Start with one arginine. It stands at the end of a run of six glycines in our target, a stretch of alanine–tRNA ligase, so a long, positively charged side chain rises beside a strip of bare backbone.

Here is the target: MPGVDAEALKTAAERLQQKLGESAVVLGSGTEGKVSLVAAFSKSVNGKGLQAGKFIGGIAKMCGGGGGGRPNLAQAGGRDPSKLKEALDSARELLVDGLR

And here is our starting binder, a nanobody: QVQLVESGGGSVQAGGSLRLSCAASGSVSSIEAFGWFRQAPGKEREGVAALRVKTGKTYYANSVKGRFTVSLDNAKNTVYLQMNSLKPEDTALYYCAALIFDTDFPFNEYIYNYWGQGTQVTVSA

Folding the sequences together gives this model.
């Protein structure tokens, strides 16, 4: 989601999780020299050992940044939007593997 | 969206005091914490002080503890940084930042969602 404000990104992640129910949601947005990432993980996802804060912090390193938060909702930032697609692809692969 | 505007910067002699202000507007009810950061020429940006809105809990870098005080006027949506006993090494561009997520990392600049333009503080010997 290019150029999306942080408040809008948070709201989108929360709404998507409500719609999907038990889910792992990761959203990202890039703009001038800035990356924003949000992760929203349900209780069933946490039960499988995945925590949003630890997960999104690891993904943000690919974008030259970091992050954290709670197991169910967390966020991260970075300075390299050119890495955003690669970071989101990695997130998808890690979530697929982790939720098996 | 949140907008942040810093003011109160300026030049002062060592040992002096300044008070910085940061006025927040827009979606101010979404703010969980405010942070003050600074960047001296040629150095990395560093956290200086932070305040959690709901609890009033404050955090300070060791280099400023005892000299700087962060406070919040909820009625005015304005956060302040009172800087006392200023030293030449406090010279920097000071930024106000706002965080809209609940997290325990007050000095992690990458989690702060909104930033002001900065206000210059210069401390001469």

Numbering is sequential along each chain and follows no antibody scheme. Every structure and outcome I describe comes from computational prediction of the interface, and none is measured.

The binder works mostly through its CDR3 loop. Its Asp102 pairs with that arginine, Arg70, and its Phe101 rests against target Lys10, Val38, Leu73, Ala74 and Gln75. Binder Phe105, Tyr110 and Ile111 cover the glycines, while Tyr114 reaches the target's first helix. Each mutant is made from the best design so far and compared with it.

## Mutant 1: I111H

We evaluate I111H for its effect on binding, and the predicted call is unfavorable. The binder's isoleucine lies against target Gly67, with a backbone hydrogen bond to Gln75. The histidine cannot be placed reliably, so I can only infer that a polar ring suits this spot less well than an aliphatic side chain.

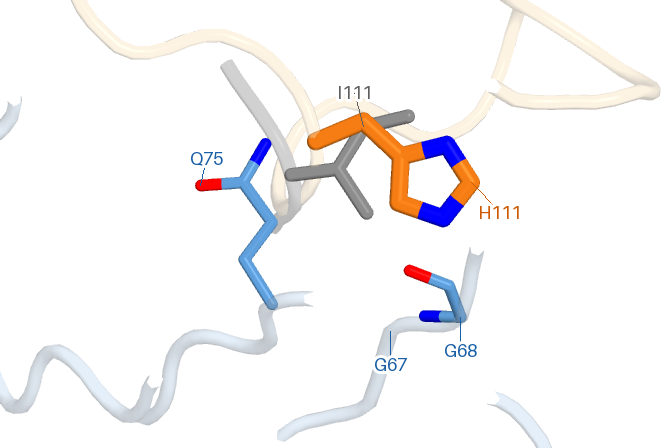
I111H with target Gly67, Gly68 and Gln75; close-ups show the old side chain in gray, the new one in orange and target residues in blue. Each close-up shows one of several predicted models, with close polar atoms joined by dashes; the description keeps to bonds found in a majority of the models.

## Mutant 2: Y114H

Here's my read on Y114H: probably a loss in predicted affinity. The binder's tyrosine hydrogen-bonds to target Asp5 and the backbone of Glu7. We have no trustworthy geometry for histidine, but it may be too short to stand in.

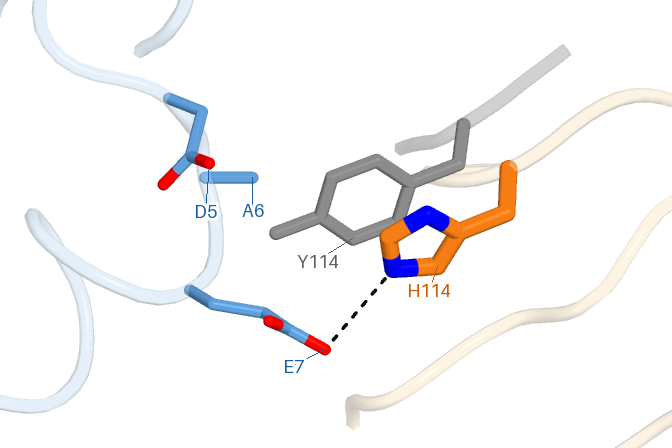
Y114H with target Asp5, Ala6 and Glu7.

## Mutant 3: S27Q

Against the best design so far, S27Q is predicted to bind about equally well. In CDR1, serine's hydrogen bond to target Glu7 gives way to glutamine packing against the same residue. That looks like an even trade, and we keep serine.

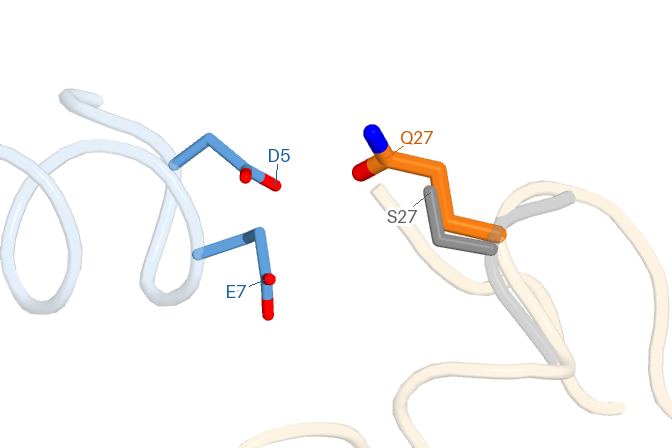
S27Q with target Asp5 and Glu7.

## Mutant 4: D102P, Y110M, Y114N

Together, D102P, Y110M and Y114N seem to diminish predicted affinity sharply. The original residues supply a salt bridge to target Arg70 and hydrogen bonds to Gly77, Arg79, Asp5 and Glu7. Removing the charge and both aromatic rings plausibly undermines these, but the new arrangement is uncertain, and I can't divide the blame.

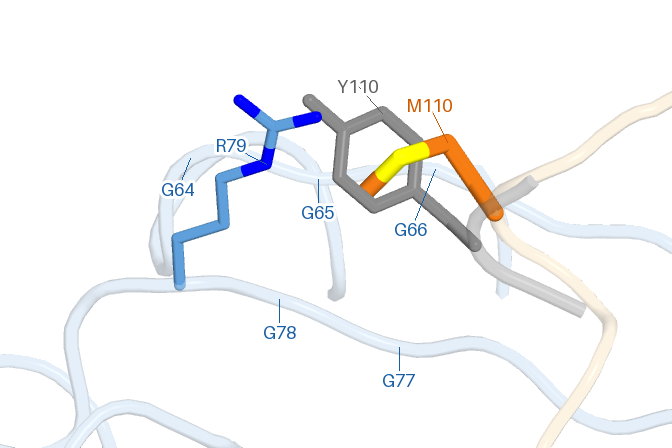
Y110M with target Gly64 to Gly66, Gly77, Gly78 and Arg79.

## Mutant 5: L99S

For L99S, the computed call on binding is strongly favorable. The binder's leucine only grazes target Gln75, whereas serine hydrogen-bonds to it. A small hydroxyl is presumably a better neighbor for that amide than a bulky hydrocarbon.

The interface also shifts. Binder Gln1 gains packing against target Val4, and binder Ile100 against target Lys10. The binder gives up Ser27's hydrogen bond, Asp102's salt bridge and Phe105's packing, and its Arg52 comes near the like-charged target Arg70. Even so, we carry L99S forward.

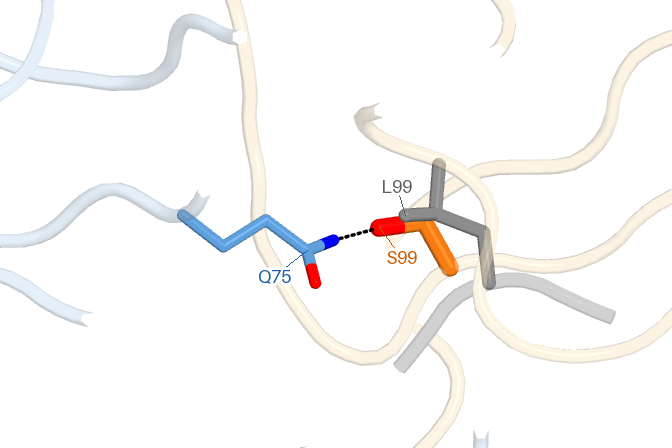
L99S with target Gln75.

## Mutant 6: R52Y, F105N, Y110I

My read on R52Y, F105N and Y110I is probably a large loss in predicted affinity. Binder Tyr110 spans target Gly65, Gly66 and Gly77 and hydrogen-bonds to Arg79. Isoleucine keeps only Gly66, and binder Ser99 also loses its bond to target Gln75.

Binder position 105 has no steady contact either way. Tyr52 removes the binder's like charge near target Arg70, and the salt bridge from Asp102 returns, evidently without compensating. I suspect the missing ring at 110, though this mutant doesn't isolate it.

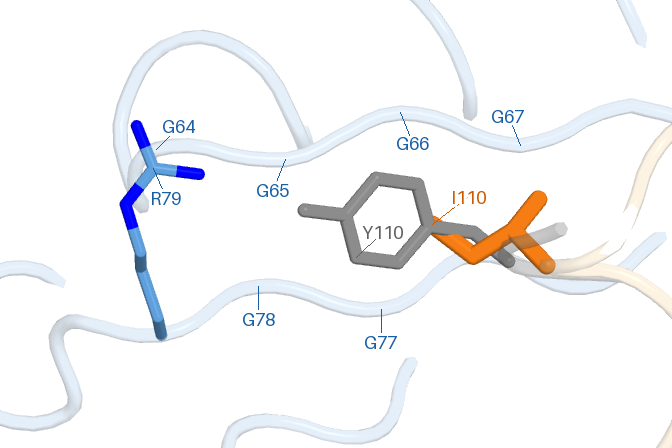
Y110I with target Gly64 to Gly67, Gly77, Gly78 and Arg79.

## Mutant 7: F101T, N108F, Y114D

The mutant with F101T, N108F and Y114D is predicted to be much the weaker binder. None of the new residues can be located with confidence, so we reason from the old ones. Threonine probably cannot cover phenylalanine's broad patch around target Val38 and Leu73. The binder also loses the asparagine bonded to target Gly67's backbone, and its Asp114 could repel target Glu7.

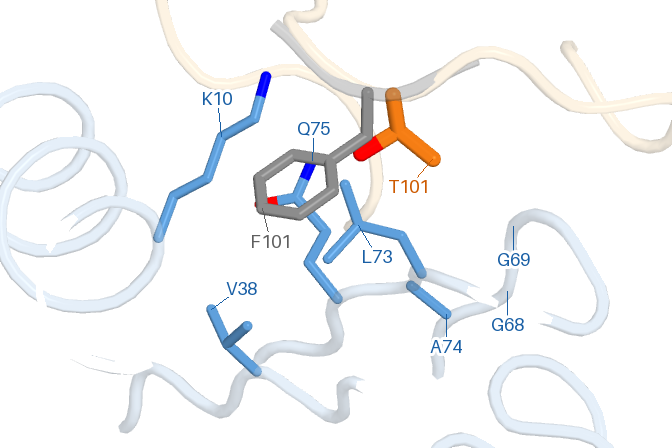
F101T, laid onto the earlier design's pose, with target Lys10, Val38, Gly68, Gly69, Leu73, Ala74 and Gln75.

## Mutant 8: D102W, D104N

D102W with D104N seems to diminish modelled affinity greatly. Both binder aspartates lie against target Arg70, and Asp104 now supplies the salt bridge. Where their replacements sit is unclear, but stripping negative charge from around an arginine is a plausible cost, as is tryptophan's bulk.

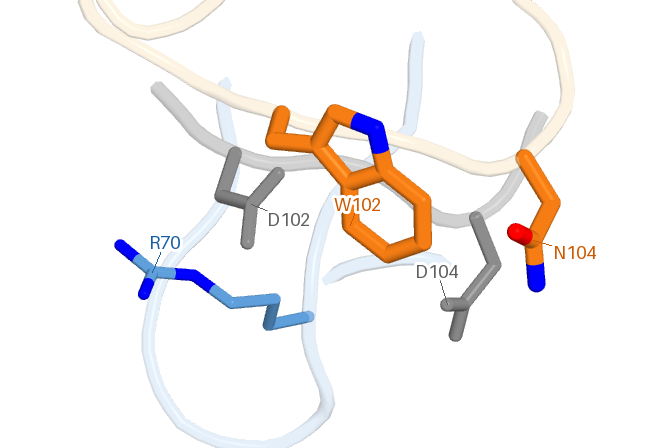
D102W and D104N with target Arg70.

## Mutant 9: T55D

When we evaluate T55D for binding, the predicted call is neutral. This CDR2 position has no lasting contact with the target before or after. Elsewhere, binder Asp102 regains its salt bridge to target Arg70, while binder Ile100, Thr103 and Asn108 lose some packing. We keep threonine.

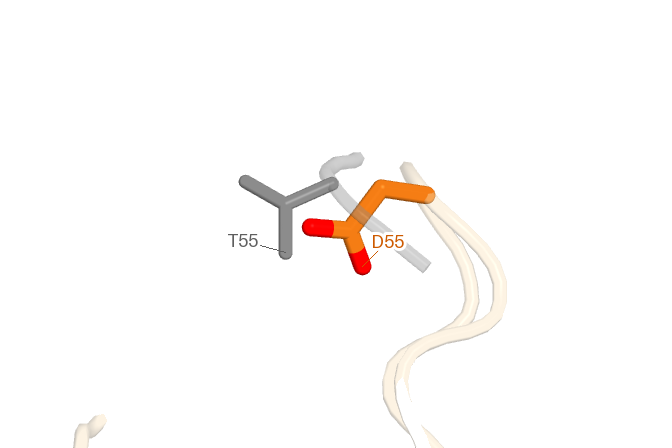
T55D, with no target residue close enough to draw.

## Mutant 10: F105V, I111V

Here's my read on F105V with I111V: probably a gain in predicted affinity. Binder Val105 settles against target Gly68, where phenylalanine had lost touch. Binder Val111 preserves isoleucine's packing against target Gly67 and Gly68 and its backbone bond to Gln75. Compact side chains may fit the glycine strip more easily, though neither mutation is tested alone. Both go forward.

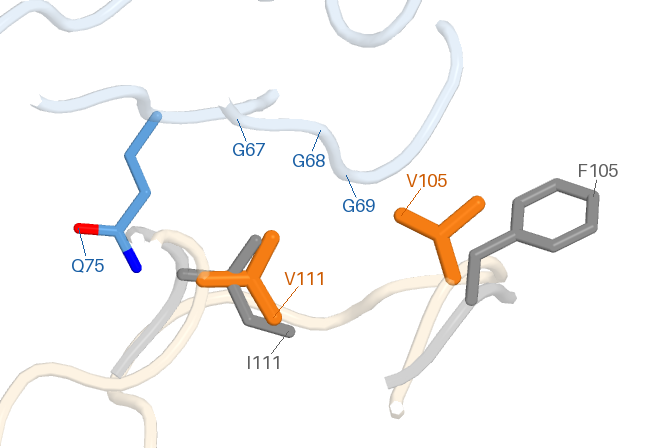
I111V and F105V with target Gly67 to Gly69 and Gln75.

## Mutant 11: T103L, Y110E

Versus the best design so far, T103L with Y110E gives the weaker predicted binder. Binder Glu110 gains a salt bridge to target Arg79 and a bond to Gly66's backbone, but no longer covers Gly77. Binder position 103 trades packing against target Gly69 for a backbone bond to Arg70, and the binder's Val105 leaves target Gly68. My inference is that the new polar contacts don't repay the lost glycine coverage.

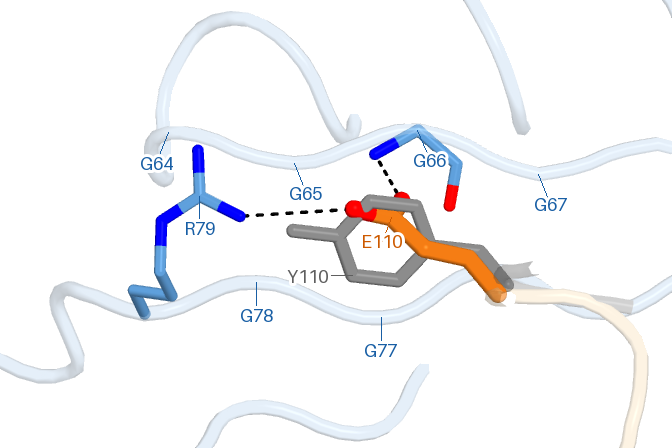
Y110E with target Gly64 to Gly67, Gly77, Gly78 and Arg79.

## Mutant 12: T103N, V105Q, N108G

T103N, V105Q and N108G seem to leave computed affinity intact. Binder Asn103 touches target Gly69 as threonine does, while binder positions 105 and 108 let go of target Gly68 and Gly67. Those contacts look dispensable here, which cautions against crediting Val105 alone for the earlier gain. We carry none of these forward.

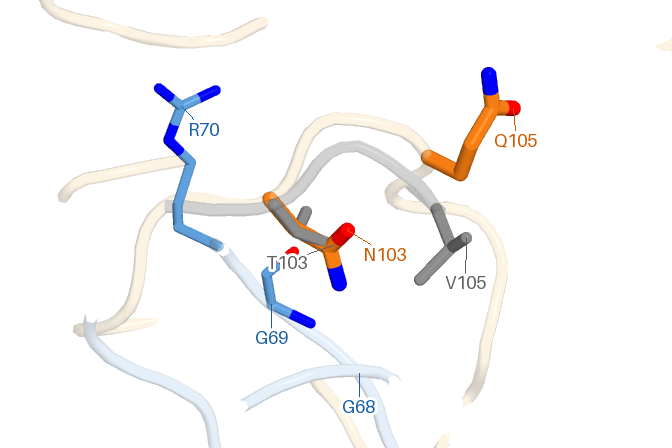
T103N and V105Q with target Gly68, Gly69 and Arg70.

## Mutant 13: T55D

T55D returns, now alongside the two valines, and the predicted call on binding is neutral. The position still makes no steady contact. Binder Asp102 takes over from Asp104 in pairing with target Arg70, and binder Glu32 pairs with target Lys10, to no evident net benefit. Threonine stays.

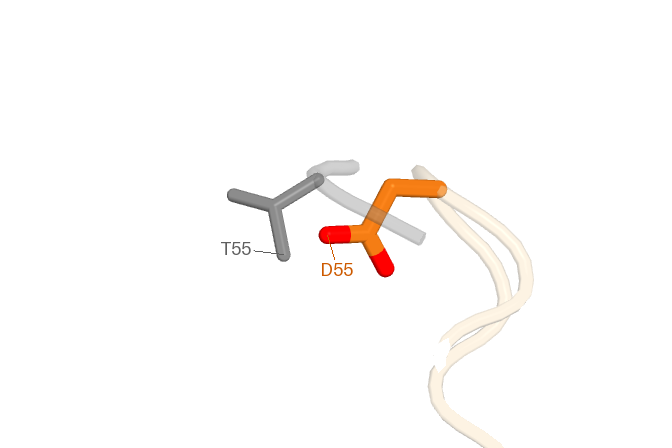
T55D, with no target residue near enough to show.

## Mutant 14: V28T, R52N, F107L

I read V28T, R52N and F107L as a probable gain in modelled affinity. None of the new residues steadily touches the target, but R52N removes a positive charge near target Arg70. Binder Asp102 takes over the salt bridge, while binder Asp104 bonds to target Gly69's backbone and binder Val111 adds packing against target Gln75. Relief of repulsion is a reasonable guess, although the other mutations could help by shaping the loops. We keep all three.

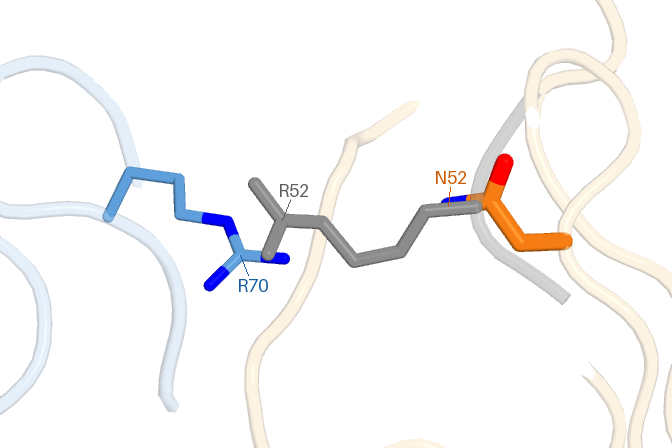
R52N with target Arg70.

## Mutant 15: D104E, Y114M

With D104E and Y114M, we get a far weaker predicted binder than the best design so far. Binder Glu104 gains a salt bridge to target Arg70, but methionine loses the tyrosine's packing and hydrogen bonds at target Gly3 and Glu7. Binder Ser99 and Val111 also give up interactions with target Gln75. I suspect Y114M, but can't clear D104E.

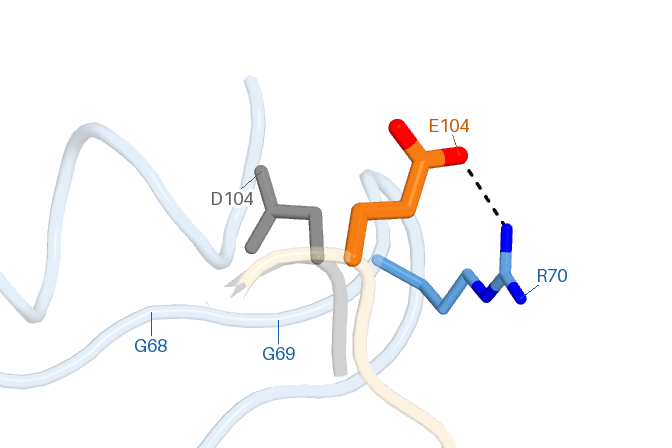
D104E with target Gly68, Gly69 and Arg70.

## Mutant 16: Y114H

Y114H, in this newer background, seems to diminish predicted affinity severely. Histidine still touches target Gly3, but the hydrogen bond to that backbone disappears, along with all contact with target Glu7. Because this mutation comes alone, it suggests that a ring is insufficient without tyrosine's reach and hydroxyl.

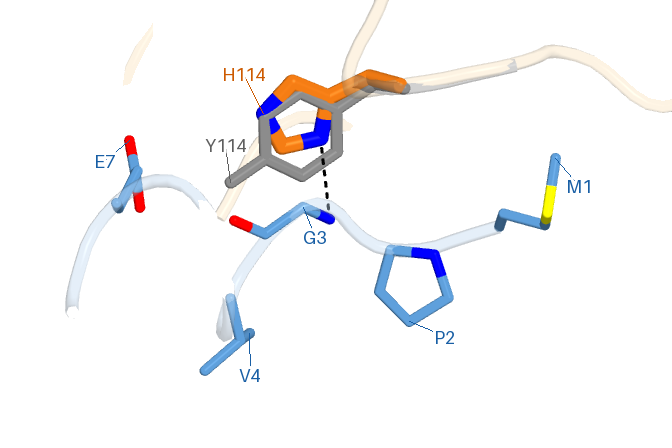
Y114H with target Met1, Pro2, Gly3, Val4 and Glu7.

## What the predictions favor

The best design overall carries V28T, R52N, L99S, F105V, F107L and I111V. Its interface is confidently modelled, and it is predicted to bind far better than the start.

Here is its sequence: QVQLVESGGGSVQAGGSLRLSCAASGSTSSIEAFGWFRQAPGKEREGVAALNVKTGKTYYANSVKGRFTVSLDNAKNTVYLQMNSLKPEDTALYYCAASIFDTDVPLNEYVYNYWGQGTQVTVSA

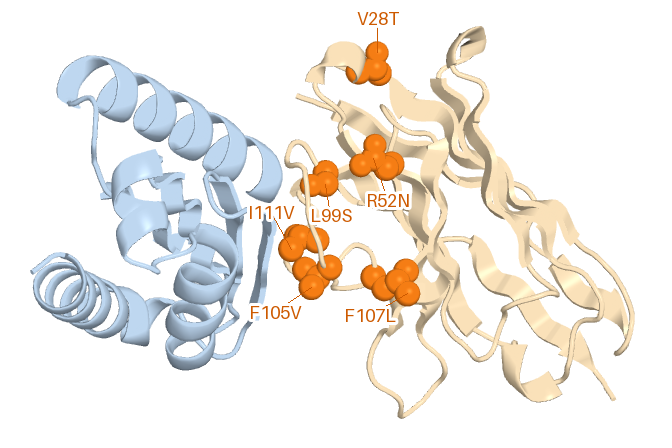
The final complex, with the target pale blue, the binder pale orange and side chains that differ from the start as orange spheres.

So what does this target want? The predictions favor a CDR3 that lies close along the glycines and meets the polar residues around them. The clearest evidence, from single mutations, supports a small hydrogen-bonding serine at binder position 99 for target Gln75, a tyrosine at 114 for the target's first helix, and an aliphatic residue over histidine at 111.

Combined mutations suggest keeping the binder's aromatic rings at 101, on the target's Val38 and Leu73 patch, and at 110, across the glycines. Binder positions 27, 55, 103, 105 and 108 tolerate at least some change. Avoid trading broad packing for a new salt bridge, since the mutants that do so fare worse. And around target Arg70, the predictions favor keeping the binder's aspartates at 102 and 104 and avoiding a positive charge at 52.